# Nanobody mutants against DsrE

The target is the sulfur reduction protein DsrE from Thermodesulfobacteriaceae.

Target sequence: MRFLILISSDNPEVVWNAFRISNLILDQGDQASVFLNGPSVAYQKIDSQRFPIRKLARDLVLKGGHLWA

Starting nanobody, numbered sequentially along the chain: QVQLQESGGGLVQAGGSLRLSCAASGTISSDQLMGWYRQAPGKERELVASILRSGITIYADSVKGRFTISRDNAKNTVYLQMNSLKPEDTAVYYCAVTSIAHITRVEAVAYWGQGTQVTVSS

Co-folded model of the target and the binder:
């Protein structure tokens, strides 16, 4: 199936979980698109070692997922 | 232990709207989603929409733009607003609680409601 994940937060843990969910969907053989709305468009700035958001966003795209803003 | 109570199903003509509600008793953790799955006759149960307490929402592509999931954390209740309904939306809709790790794995769902029938006639 194809899924859409919507994020509207700049909280690092929330954004990290959204990318975790999206990657898990792709790992199960489904399709995932992530829509970044409002404060979440700045997701690259809230990246950290505890919340590796940039890595998960890159992994999403490499697995055939899509990022929108 | 969590118990789920659905309401709001029924019969509606194509193009119409319905709003489903699901009230949860018990504690839903921050890493659990509340959401809706559906099962049409002769088909497997599939994820429709789900929401975290944080507000992250997930939609099946077949319902995006037509269905909206929302959550009232104070009432521990989720809602599914279903607009522009089509005959292919006909199914039993189940409220469910699941972990992030198992969101598309029906066999791993922690708690199910009793189901509510939605029938969309042409």
């Amino acid at each position: 199936m194809r899924f859409l994940i919507l994020i509207s937060s700049d909280n690092p843990e929330v954004v990290w979980n959204a990318f975790r969910i999206s990657n898990l969907i792709l790992d199960q053989g489904d399709q995932a698109s992530v829509f970044l709305n409002g404060p979440s468009v700045a997701y690259q700035k809230i990246d950290s070692q505890r919340f590796p958001i940039r890595k998960l966003a890159r992994d999403l795209v490499l697995k055939g997922g899509h990022l929108w803003a | 232990q969590v118990q789920l109570q659905e309401s709001g199903g029924g019969l509606v003509q194509a193009g119409g709207s319905l709003r489903l509600s699901c009230a949860a008793s018990g504690t839903i953790s921050s890493d659990q989603l509340m959401g809706w799955y559906r099962q049409a006759p002769g088909k497997e149960r599939e994820l429709v929409a789900s929401i975290l307490r944080s507000g992250i929402t997930i939609y099946a592509d077949s319902v995006k733009g037509r269905f909206t999931i929302s959550r009232d954390n104070a009432k521990n209740t989720v809602y599914l607003q279903m607009n522009s309904l089509k005959p292919e939306d006909t199914a039993v809709y189940y409220c469910a609680v699941t972990s992030i790790a198992h969101i598309t794995r029906v066999e791993a769902v922690a708690y199910w409601g009793q189901g509510t029938q939605v029938t969309v006639s042409s």

All structures and binding effects here are computed predictions, not measurements.

## S54K and I58L

With S54K and I58L installed, the binder is predicted to match the parent sequence. In CDR2, K54 only grazes target V14, where serine packed. L58 keeps target F3 and I5 but loses I21, while binder I100 picks up target N17. These shifts appear tolerable, and neither change is kept.

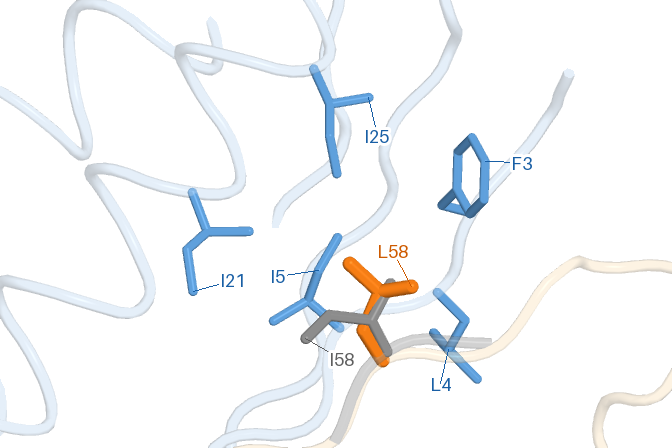
I58L beside target F3, I5 and I21, with the old side chain gray, the new one orange and target residues blue. Here and below, any dashes link polar atoms that lie close in one sampled model; the text follows the consensus of the predictions, so the two can differ.

## Y59R and I103V

Status of Y59R with I103V: predicted affinity is retained. R59 keeps the backbone hydrogen bond to target L4 but gives up tyrosine's packing on L6. In CDR3, V103 touches target I21 as well as I25, which may offset that loss. The parent sequence stays.

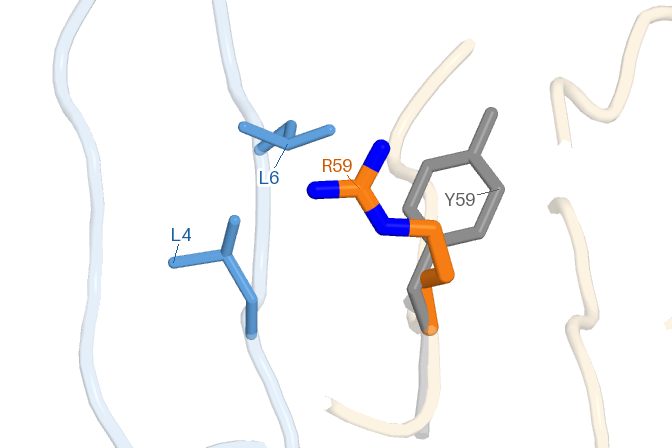
Y59R with target L4 and L6.

## Y59F

Consider Y59F, which is expected to leave binding alone. Phenylalanine makes the same backbone bond to target L4 and the same contact with L6, so the tyrosine hydroxyl seems dispensable. The change is not adopted.

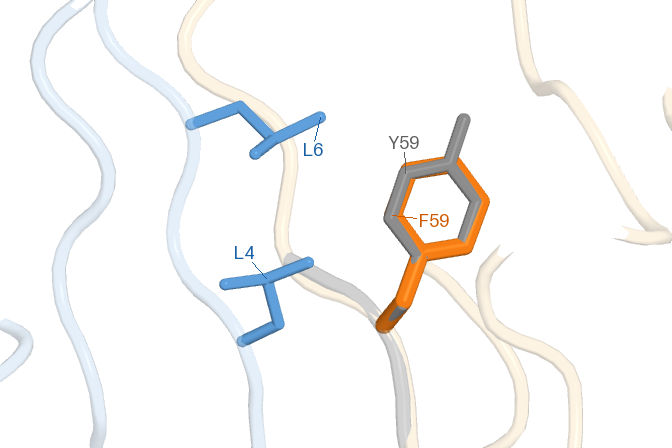
Y59F with target L4 and L6.

## I58P

With I58P installed, the binder is predicted to be far inferior. Isoleucine packs on target F3, I5 and I21, whereas the mutant has no reliable placement and is dropped. Proline lacks an amide hydrogen and restricts the backbone, so it probably distorts the stretch where binder residues 57 and 59 pair with the target's strand.

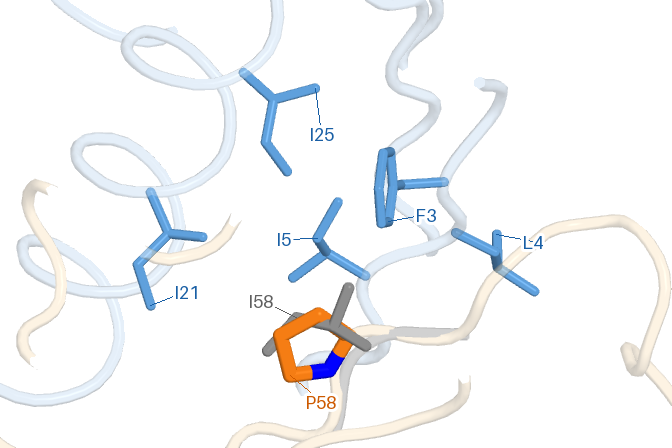
I58P near target F3, I5 and I21.

## Y59V and I103W

Status of Y59V with I103W: predicted affinity falls sharply. The parent's Y59 engages target L4 and L6, and its I103 meets I25, but the mutant finds no convincing fit and is discarded. Losing the ring at 59 or adding bulk at 103 could be responsible.

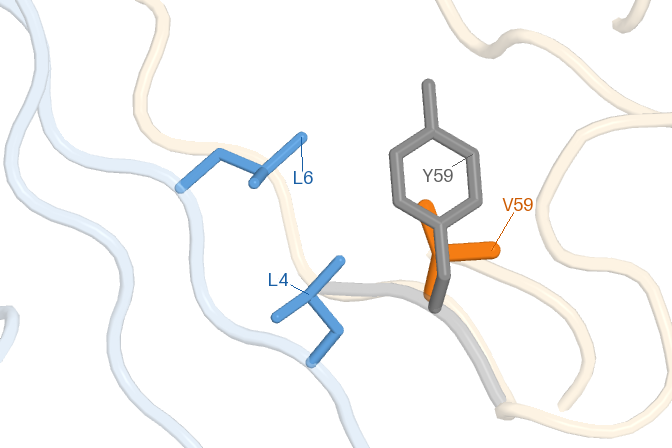
Y59V near target L4 and L6.

## R105I

Consider R105I, which makes little difference to predicted binding. Both side chains at this CDR3 position rest against target Q28, suggesting that the contact needs no positive charge. The parent sequence keeps arginine.

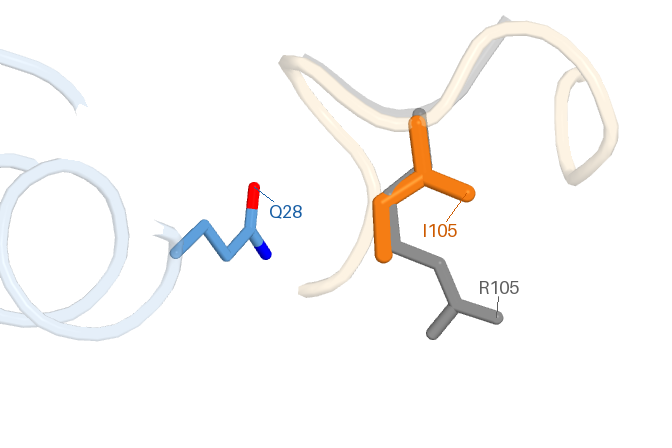
R105I with target Q28.

## L52V and Y59F

With L52V and Y59F installed, the binder is expected to be equivalent. Leucine and valine at CDR2 position 52 both merely brush target I21, so there seems little to lose by shortening it. F59 again preserves the contacts with target L4 and L6. Neither change carries forward.

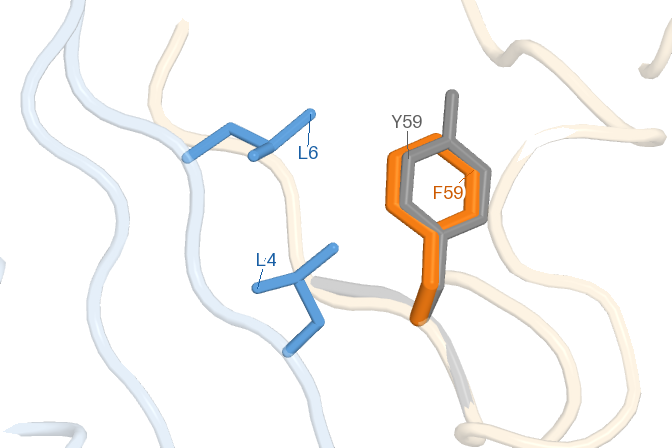
Y59F with target L4 and L6.

## T57L

Status of T57L: predicted affinity improves greatly. Threonine offers only a backbone hydrogen bond to target L6. Leucine keeps that bond and also packs against L6, probably burying greasy surface that the shorter, polar threonine leaves uncovered. This mutant becomes the parent sequence.

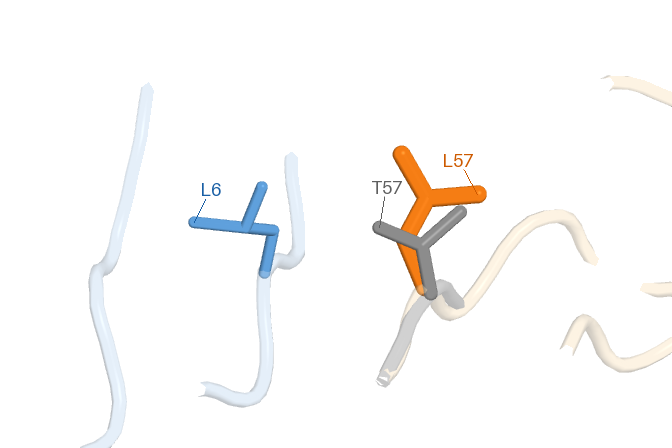
T57L with target L6.

## I56L and R105L

Consider I56L with R105L, a pair that weakens predicted binding and is set aside. The parent's I56 fits between target I7 on the strand and V14, N17, A18 and I21 on the helix. L56 reaches only I5 and A18, and binder S54 loses target V14. Since L105 still meets target Q28, leucine's different branching at 56 is the likelier cause, though it is not tested alone.

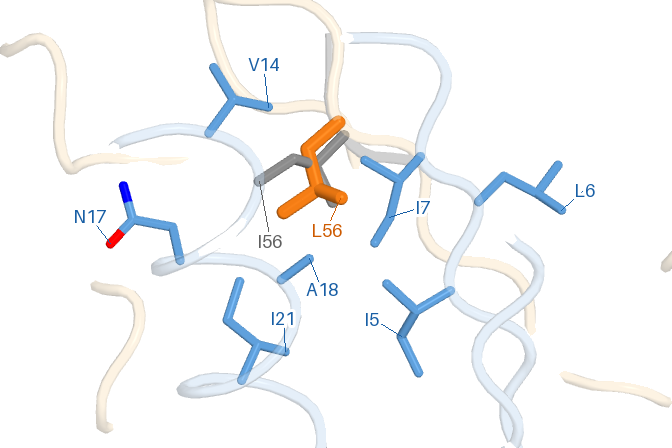
I56L among target I5, I7, V14, N17, A18 and I21.

## L57A and I103L

With L57A and I103L installed, the binder is predicted to be much weaker, and L57 stays. Alanine keeps the backbone bond to target L6 but no longer packs there, and binder I56 loses target I7. Position 103 only skims target I25 before and after, which points to the shortened side chain at 57.

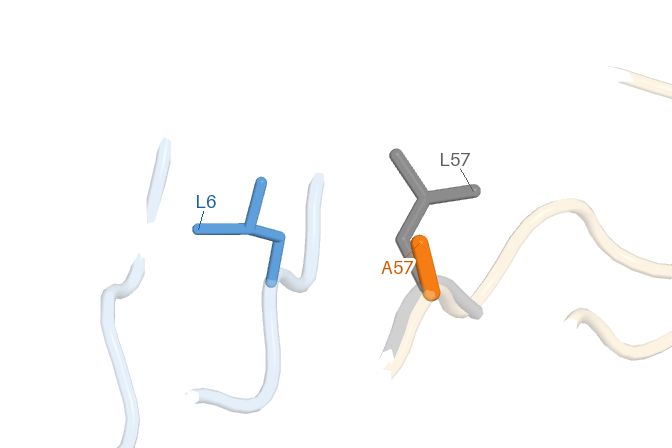
L57A with target L6.

## L57D and I58L

Status of L57D with I58L: predicted affinity drops steeply, and the pair is rejected. Aspartate keeps the backbone bond to target L6 but replaces packing with a charge beside a hydrophobic residue. L58 loses target I21, and binder S54 and I56 lose V14 and I7, respectively. I58L was tolerated in an earlier pair, so aspartate is the main suspect.

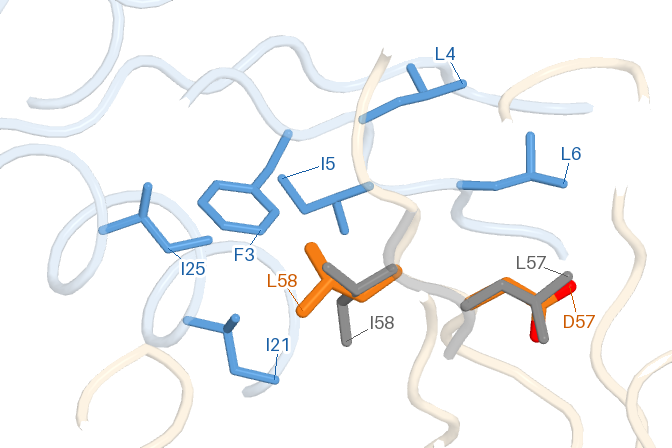
L57D and I58L with target F3, I5, L6 and I21.

## L52Y and I100V

Consider L52Y with I100V, which improves predicted binding. L52 has no lasting contact, whereas tyrosine packs on target V14 and N17 and hydrogen-bonds to N17, a good match for a partly polar helix face. In CDR3, V100 adds target N17 and R20 to the existing I21 contact.

Nearby, binder R53 replaces S54 against target V14, and binder G55 gains a backbone bond to target S8, although binder I56 and I58 lose N17 and F3, respectively. The credit cannot be divided, and both changes enter the parent sequence.

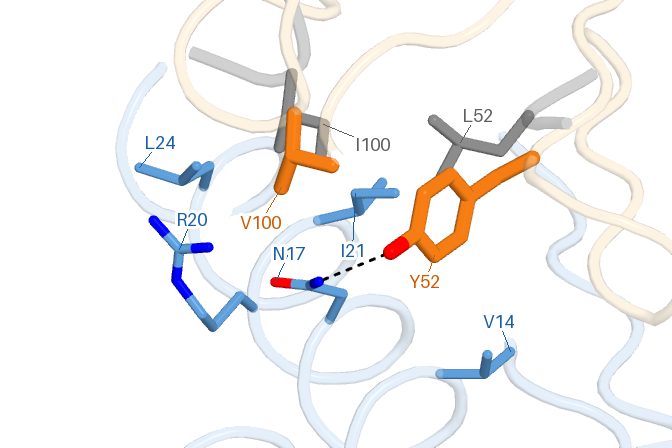
L52Y and I100V with target V14, N17, R20 and I21.

## L57M and R105L

With L57M and R105L installed, the binder is expected to be far inferior, and the parent sequence stands. Methionine still bonds to and packs on target L6, and L105 meets target Q28 more closely than arginine does. Binder V100 loses target N17, but the contacts do not explain so large a drop.

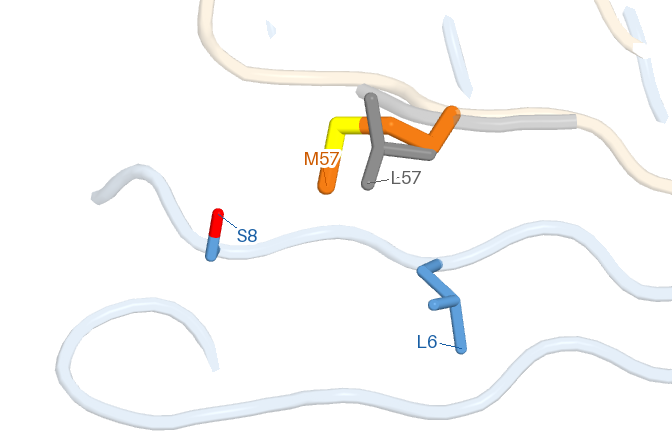
L57M with target L6 and S8.

## Y52D and G55M

Status of Y52D with G55M: predicted affinity is diminished, so neither is kept. Aspartate loses tyrosine's packing on target V14 and N17 and its hydrogen bond to N17. M55 loses the backbone bond to target S8 and only grazes L6. The ring's reach and glycine's flexibility may both matter.

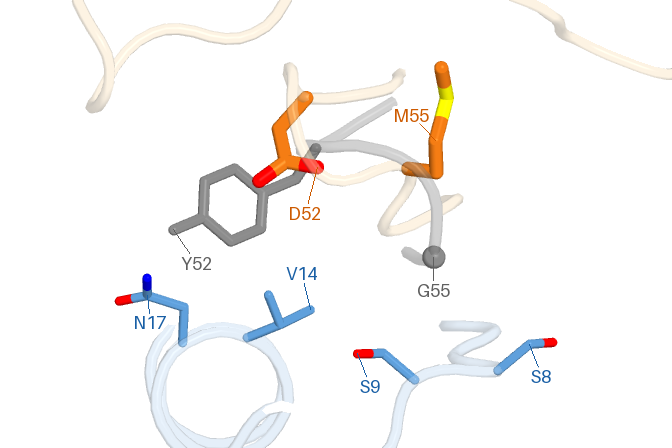
Y52D and G55M with target S8, V14 and N17.

## H102S and I103G

Consider H102S with I103G, which strengthens predicted binding. H102 has no steady contact and I103 packs on target I21, while both replacements just brush target L24. Binder Y52 gains target I21, and binder I58 trades I21 for F3. A less bulky CDR3 may let CDR2 settle better, though the contacts give no clear reason. Both changes join the parent sequence.

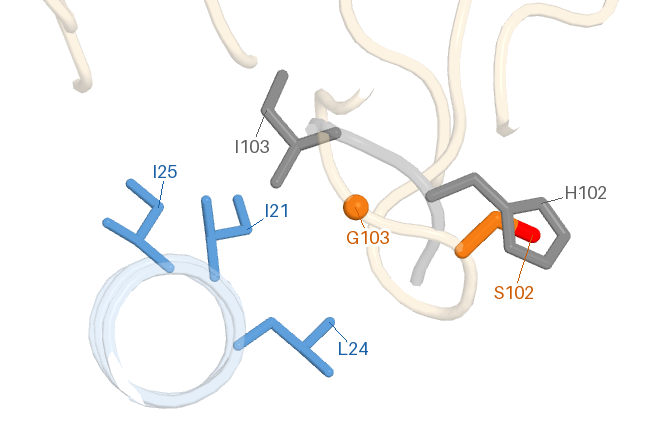
H102S and I103G near target I21, L24 and I25.

## L57F

With L57F installed, the binder is predicted to be equivalent. Phenylalanine preserves both the backbone bond and the packing with target L6, so a hydrophobic ring appears to serve as well as leucine. The parent sequence retains L57.

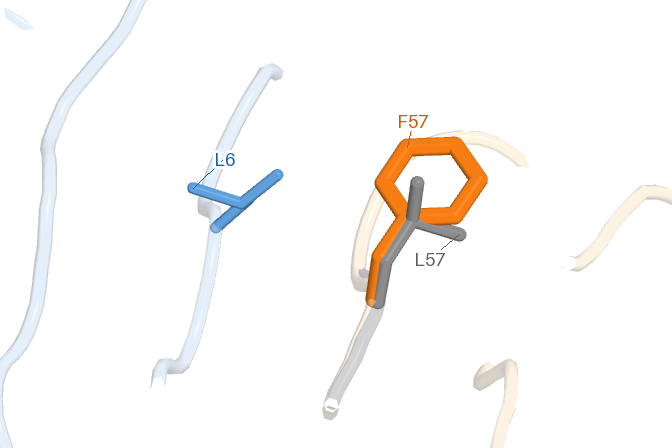
L57F with target L6.

## Y52L and A101L

Status of Y52L with A101L: predicted affinity is greatly reduced, and the mutant is dropped. Tyrosine's packing on target V14, N17 and I21 and its hydrogen bond give way to a glancing touch on N17. Binder G55 also loses its bond to target S8. L101 packs on target R20, which alanine only skims, but apparently cannot compensate. This supports a role for Y52 without isolating it.

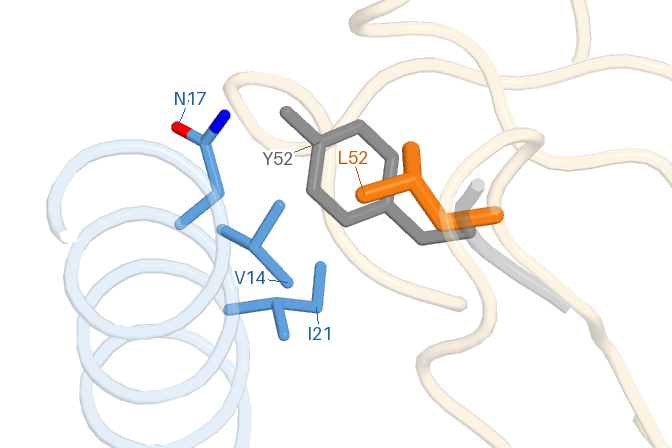
Y52L with target V14, N17 and I21.

## I56S and Y59H

Consider I56S with Y59H, which severely worsens predicted binding and is not kept. In the parent, I56 packs on target I7, V14 and A18, and Y59 engages L4 and L6. The mutant has no dependable bound arrangement. Both changes put more polar side chains on hydrophobic patches, and either could be at fault.

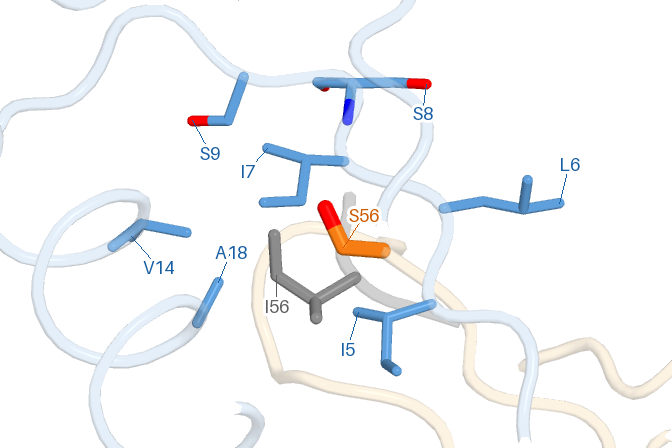
I56S laid onto the parent's pose, near target I7, V14 and A18.

## What the predictions favor

The best design carries L52Y, T57L, I100V, H102S and I103G, and is predicted to bind far better than the starting nanobody.

Final sequence: QVQLQESGGGLVQAGGSLRLSCAASGTISSDQLMGWYRQAPGKERELVASIYRSGILIYADSVKGRFTISRDNAKNTVYLQMNSLKPEDTAVYYCAVTSVASGTRVEAVAYWGQGTQVTVSS

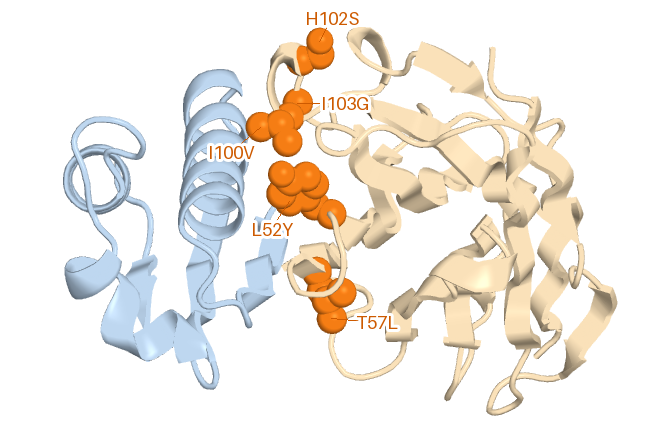
The final complex, with the target pale blue, the binder pale orange and side chains that differ from the start as orange spheres.

The predictions favor a binder that runs along the target's first strand, with backbone bonds from binder positions 55, 57, 59 and 61 to target S8, L6, L4 and R2. Framework D61 also forms a salt bridge with target R2, though no mutant tests it.

Hydrophobic side chains complete this pairing. The clearest preference is at binder position 57, where leucine or phenylalanine covers target L6. Isoleucine suits 56, between strand and helix, and isoleucine or perhaps leucine suits 58, against target F3 and I5. Tyrosine or phenylalanine serves at 59, and arginine is tolerated in one pair.

On the target's helix, the models favor binder Y52 against V14, N17 and I21, together with V100 and small residues at 102 and 103. Binder position 105 accepts arginine or isoleucine.

The predictions argue against proline at 58. With less certainty, because the changes come in pairs, they also disfavor alanine, aspartate or methionine at 57, leucine or serine at 56, and giving up Y52 or G55.